The target is the tRNA threonylcarbamoyladenosine biosynthesis protein TsaE from a Woeseiaceae bacterium.

Target sequence: MNIKLFLKNEQSTNLLGLIFTKILNSHKEGLVVSLKGEMGSGKTTLVRAIIKELGHVGSVPSPTYTLIEPYRISNKPIYHIDLYRIEEDLELEFIGWNDFEANSLIFIEWPERVHRVYKSSDIMIDFDLDIEGRKVKIKSMSSKGTSLIKNIESEIKLQKNIIIL

Starting minibinder: ERRRRALRRLPRSRPQFYRLDTIRYNGNEAIFYVIRRKNGERVYYARIRDPDGRRRLYQFESAEEFDRFYERFLRLAQ

Backbone model:
């Protein structure tokens, strides 16, 4: 299952983040959300919006050398992972991929850098730059992902600032 | 120095990575690694778990930045 969206501006991206958060707050299982797109396409903006809406107080850092940034909101471990500088599957062992808590919410930028990570996604979000905004495709990669995307689509249909294509 | 000693011990054919050190201080655990990529390039990592259980991973493009970061932890452990 997939849905195609148009986001006019950063405010629209933040609204999508709010919708994701609403659905994710009721989700108790672990989830892997992967984000593809060119640098500056809105991937990090969406992840930051979600983390802030989930209740993170303080800044969401973007350190030059950080590959894994952890967050803990209530009892739910949350990780923001950027694979841009990973070139080989062996490097994934230092991420501790098999050591993440079973209920972790994991956001991965540049999942295509590592085939094993790409295959582990529940949801794939693909950002394409457009002259007037961003084209975004949200695709399910698992039955868990399909269930969540159906709920997200229903919430988007209640909004006026996000255009379903 | 420890990095240089460890690099001399890396097998040319295997393994692909080597743990350089583990430093523990004030409830933090820092583990330092080097990986040899297939093209011969060496890449350095630090994985840090703080007392709250938060995990961070850093990747260093230069050995100099890695050495500065690593030596800071050595001082903290003393």
């Amino acid at each position: 299952m997939n849905i195609k969206l148009f986001l006019k501006n950063e405010q629209s991206t933040n609204l999508l983040g709010l919708i994701f958060t609403k659905i994710l707050n009721s989700h108790k299982e672990g989830l892997v959300v992967s984000l593809k797109g060119e640098m500056g396409s809105g991937k990090t903006t969406l992840v930051r919006a979600i983390i802030k809406e989930l209740g993170h107080v303080g800044s969401v850092p973007s350190p030059t050398y950080t590959l894994i940034e952890p967050y803990r909101i209530s009892n739910k471990p949350i990780y923001h992972i950027d694979l841009y500088r990973i070139e080989e599957d062996l490097e994934l062992e230092f991420i501790g991929w098999n050591d993440f808590e079973a209920n972790s919410l994991i956001f991965i930028e540049w999942p295509e850098r590592v085939h094993r990570v790409y295959k582990s996604s529940d949801i794939m979000i693909d950002f394409d730059l457009d002259i007037e905004g961003r084209k975004v495709k949200i695709k399910s990669m698992s039955s868990k992902g399909t269930s969540l995307i159906k709920n997200i689509e229903s919430e988007i249909k209640l909004q006026k600032n996000i255009i379903i294509l | 120095e420890r990095r240089r000693r460890a690099l001399r011990r890396l097998p040319r054919s295997r393994p692909q990575f080597y743990r350089l050190d583990t430093i523990r201080y004030n409830g933090n655990e820092a583990i330092f690694y080097v990986i040899r990529r297939k093209n011969g390039e060496r890449v350095y990592y630090a994985r840090i778990r703080d007392p709250d259980g938060r995990r961070r991973l850093y990747q260093f493009e230069s050995a100099e930045e890695f050495d500065r970061f690593y030596e800071r932890f050595l001082r903290l452990a003393q």

Every structure and outcome described here is computed, and none is measured.

## Design 1: R54E/L57M

Binder R54 and L57, on strand 4, have no assignable contacts because the starting design cannot be placed reliably. The substitutions probably make no real difference to predicted affinity, and the start remains the working design. A defined complex nevertheless appears: E54 forms a salt bridge with target R72, while M57 pairs its backbone with target L67 and I68.

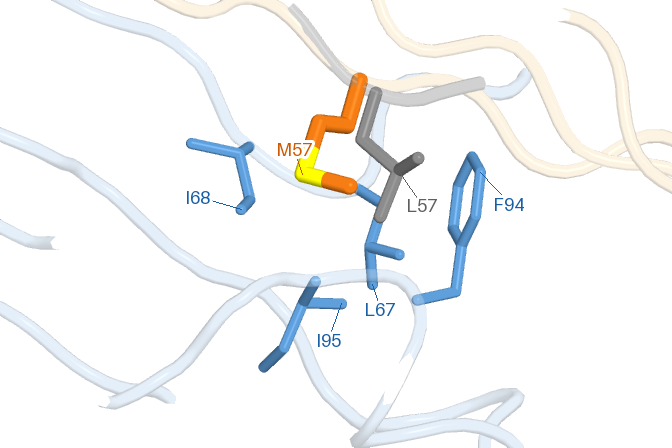
L57M, with the old side chain gray, the new one orange, and target L67, I68, F94 and I95 blue. These views use one predicted model apiece and draw its polar contacts as dashes; the description keeps to bonds found in a majority of the models.

## Design 2: R55D/Q59E

Two strand 4 residues without known partners become acidic. The binder's predicted hold is weaker. No reliable complex emerges to explain this, although added negative charge may suit the target's acidic patches poorly.

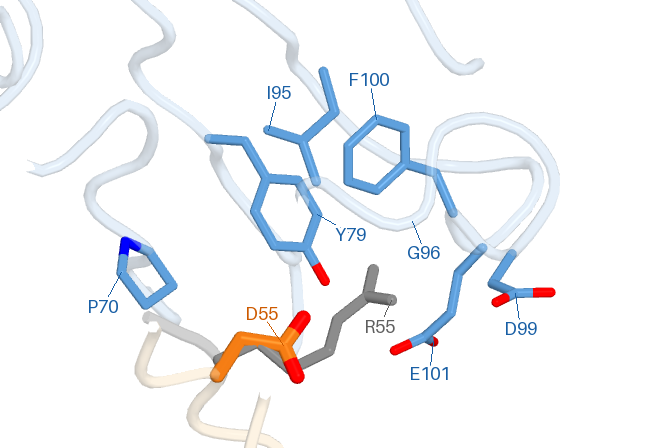
R55D with target Y79, D99, F100 and E101.

## Design 3: F17M/R56H

Binder F17, on strand 1, and R56, on strand 4, also lack assigned contacts. Predicted recognition of the target is about the same. The binder's placement stays uncertain, preventing a structural interpretation.

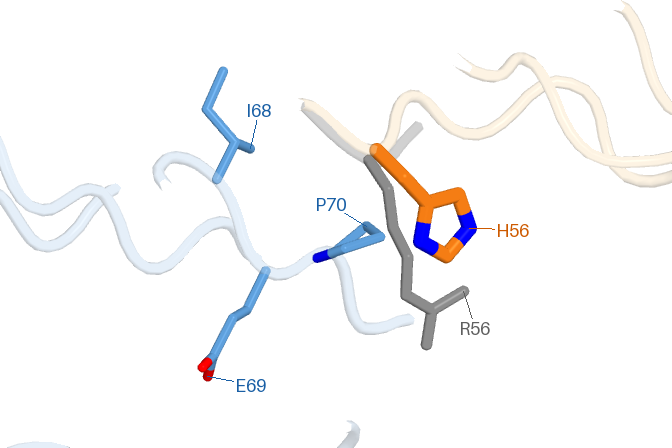
R56H with target I68, E69 and P70.

## Design 4: R37L/R54A

Nonpolar residues replace arginines on strands 2 and 4, neither with established partners. The prediction is a probable loss in affinity. Reduced positive charge may contribute, but there are no dependable contacts to check.

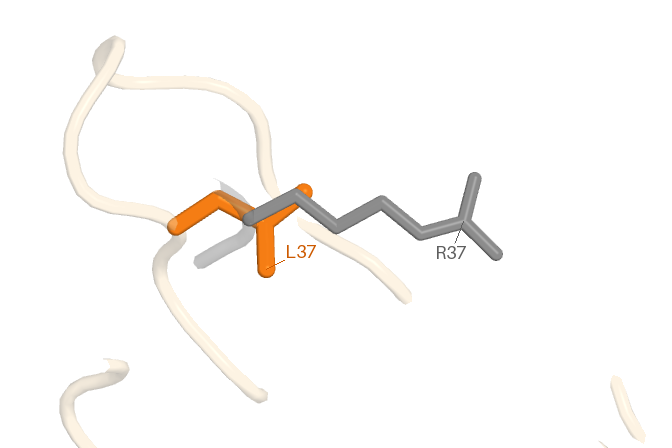
R37L, with the old binder overlaid on the new pose and no target residue close enough to draw.

## Design 5: R55I/E61D

Binder R55 lies on strand 4 and E61 in the following loop, both with unresolved contacts. The predicted hold is stronger, and this becomes the working design. I55 rests against target D99 and F100, its backbone hydrogen-bonding to target Y79, while D61 forms a salt bridge with target R85. Either the nonpolar packing or the charge pair could help settle the binder.

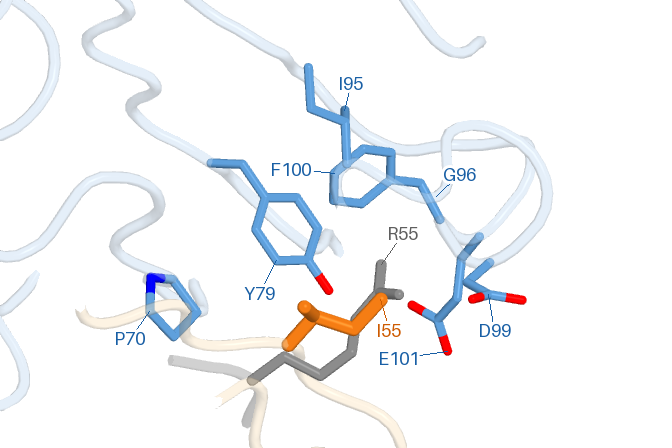
R55I with target Y79, I95, D99 and F100.

## Design 6: K38R/L57D

Binder loop residue K38 contacts target E88, while L57 packs against target L67 and I68 and pairs with their backbone. Predicted recognition is far poorer, and the binder loses its defined position. The likelier cause is D57, which would put a charge against hydrophobic side chains.

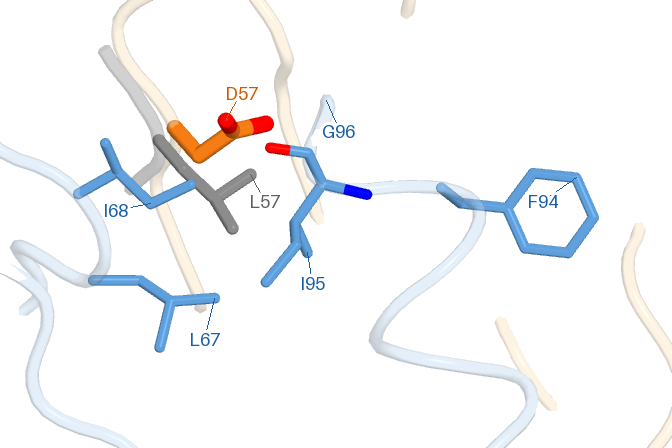
L57D with target L67, I68, F94 and I95.

## Design 7: R37H/Q59R

Binder R37 forms salt bridges with target E87 and E91, and Q59 contacts target Y65, L67 and R85. A large loss in affinity is predicted, with no reliable placement. Mostly neutral histidine probably cannot sustain the salt bridges, and R59 may repel target R85.

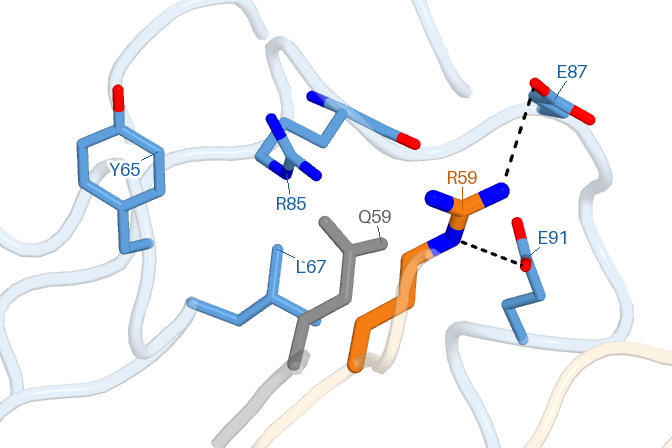
Q59R with target Y65, L67 and R85.

## Design 8: Y45L/E65S

Binder Y45, on strand 3, hydrogen-bonds to target E91, and binder E65, on helix 2, grazes target T64. The modelled hold is far weaker, and the new contacts cannot be resolved. Losing the aromatic ring at position 45 may matter, although the substitutions are not separated.

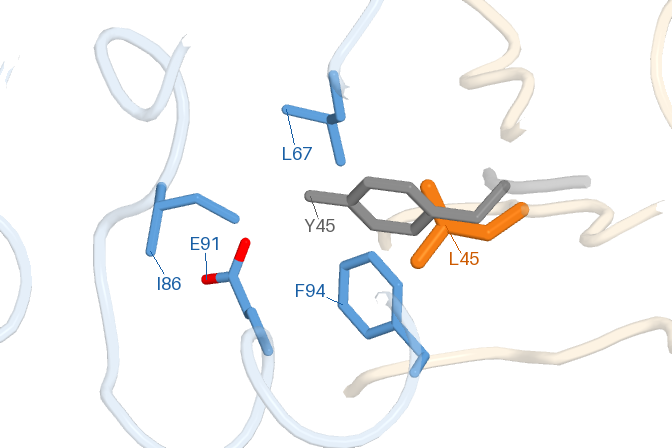
Y45L with target L67, I86, E91 and F94.

## Design 9: R54M/Q59M

Binder R54 lies against target P70 and the like-charged R72, while Q59 hydrogen-bonds to target R85. Predicted recognition is far better, and both substitutions join the working design.

M54 spreads across target P70, Y71, R72, P77 and Y79. M59 retains backbone pairing with target Y65 and packing against target L67 and R85. Relief of repulsion alone seems insufficient, since the designs containing R54E and R54A bring no gain. Methionine's long, flexible, nonpolar chain probably helps at one or both sites.

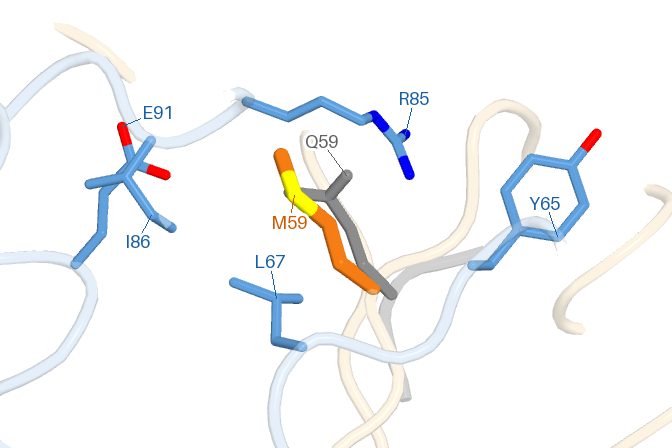
Q59M with target Y65, L67, R85 and I86.

## Design 10: K38R/D61E

Binder K38 makes a backbone hydrogen bond to target E88, and D61 pairs with target R85. Predicted affinity probably shows no real difference, so the working design stands. R38 keeps the bond, whereas E61 only brushes target R85, suggesting that this salt bridge is dispensable. Tolerance of R38 also points to L57D as the problem in design 6.

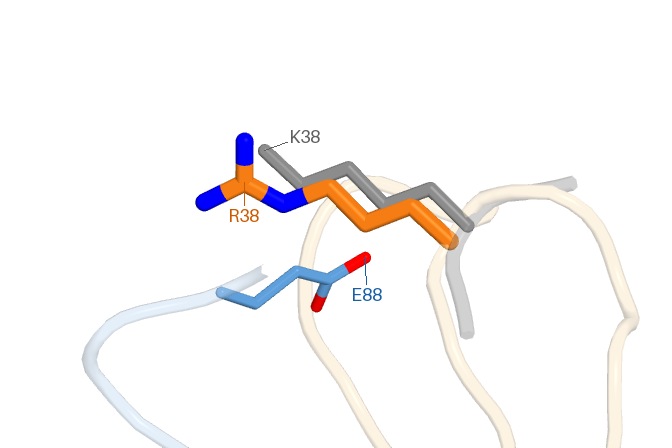
K38R with target E88.

## Design 11: Y33F/D61E

Binder Y33, on strand 2, lies against target F94, and D61 again starts paired with target R85. The predicted hold is essentially unchanged, and neither substitution is kept. F33 preserves the packing, so the hydroxyl appears unnecessary here. E61 approaches the like-charged target E87 without evident cost.

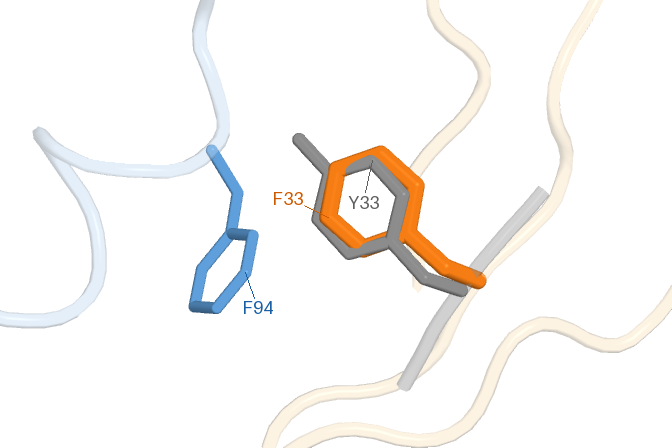
Y33F with target F94.

## Design 12: I35K/R49H

Binder I35, on strand 2, touches target E91 and F94, while R49, on strand 3, forms a salt bridge with target D99. Predicted recognition is intact but no better, leaving the working design in place. K35 pairs with target E88, H49 has no steady partner, and binder R37 loses its hydrogen bond to target R85. Gains and losses may cancel.

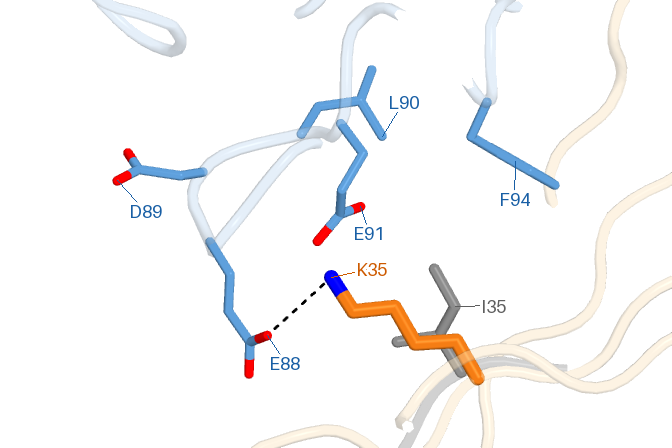
I35K with target E88, L90, E91 and F94.

## Design 13: Y33L/D52Q

Binder Y33 contacts target F94, and loop residue D52 makes a backbone hydrogen bond to target R72. No real change in affinity is expected, and neither substitution carries forward. Both new residues only skim the target, while binder Y45 gains contact with target I95. The original contacts may be minor, or the added packing may compensate.

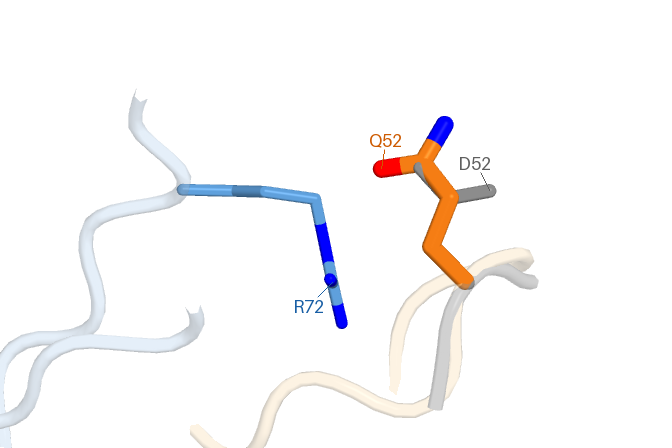
D52Q with target R72.

## Design 14: M54I/M59V

Binder M54 covers the patch around target P70 and Y79, and M59 meets target L67 and R85. The predicted hold is far weaker, with no dependable complex. Hydrophobicity alone appears inadequate: shorter, beta-branched side chains probably lack the reach or flexibility needed at one or both sites.

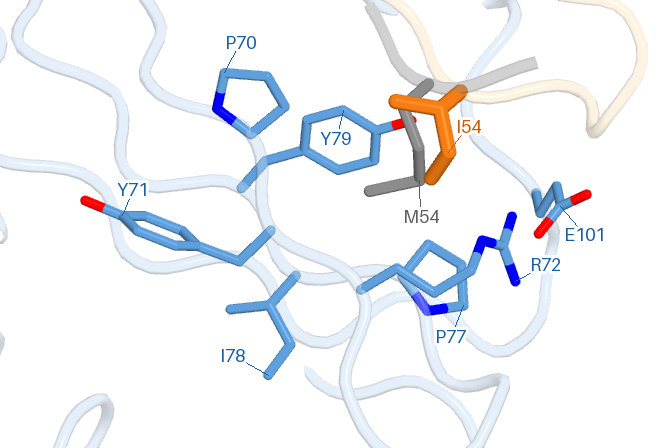
M54I with target P70, Y71, R72, P77 and Y79.

## Design 15: R37A/L57N

Binder R37 bridges target E87 and E91, and L57 sits among target L67, I68 and I95. Computed recognition is far poorer. A37 loses both salt bridges, and neighboring K38 releases target E88. N57 keeps the backbone pairing and hydrogen-bonds to the backbone of target I95. Lost charge pairing, a polar amide in a hydrophobic site, or both could be responsible.

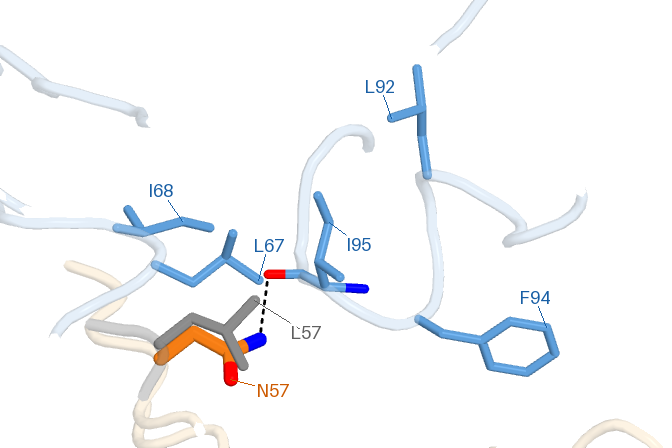
L57N with target L67, I68, F94 and I95.

## Design 16: I35V/Y45F

Binder I35 contacts target E91 and F94, and Y45 hydrogen-bonds to target E91. The prediction is a probable gain in affinity, and both substitutions are kept. V35 meets target L90 and E91, and F45 meets target I86 and E91. Binder F17 gains target L90 and E93, and binder Y33 bonds to the target E91 backbone, although binder K38 and I55 lose some packing. The slightly smaller side chains may let the sheet fit the target helix more closely.

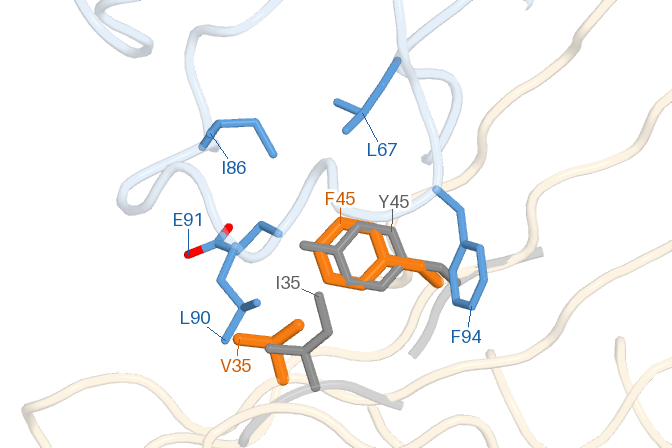
Y45F and I35V with target I86, L90, E91 and F94.

## Final design

Design 16 is the best overall. It carries I35V/Y45F/R54M/R55I/Q59M/E61D and is predicted to bind far better than the start.

Final sequence: ERRRRALRRLPRSRPQFYRLDTIRYNGNEAIFYVVRRKNGERVYFARIRDPDGMIRLYMFDSAEEFDRFYERFLRLAQ

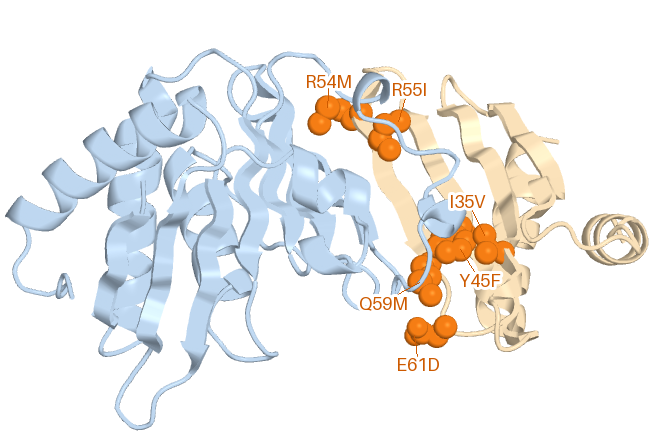
The final complex, with the target pale blue, the binder pale orange, and side chains that differ from the start as orange spheres.

## What the predictions favor

Because substitutions come in pairs, preferences at single positions are inferences. The predictions favor a binder whose strand 4 pairs with the backbone of target Y65, L67 and I68 and presents nonpolar side chains: flexible methionines at 54 and 59, isoleucine at 55 and leucine at 57. On neighboring binder strands, they favor arginine at 37 to engage target E87 and E91, with a small hydrophobic residue at 35 and an aromatic ring at 45 against target I86, L90 and E91.

Binder positions 33, 38, 49, 52 and 61 tolerate some variation. The predictions argue against charged or polar residues at 57, replacing R37, an aliphatic residue at 45, charge at 59, and beta-branched replacements for the two methionines together.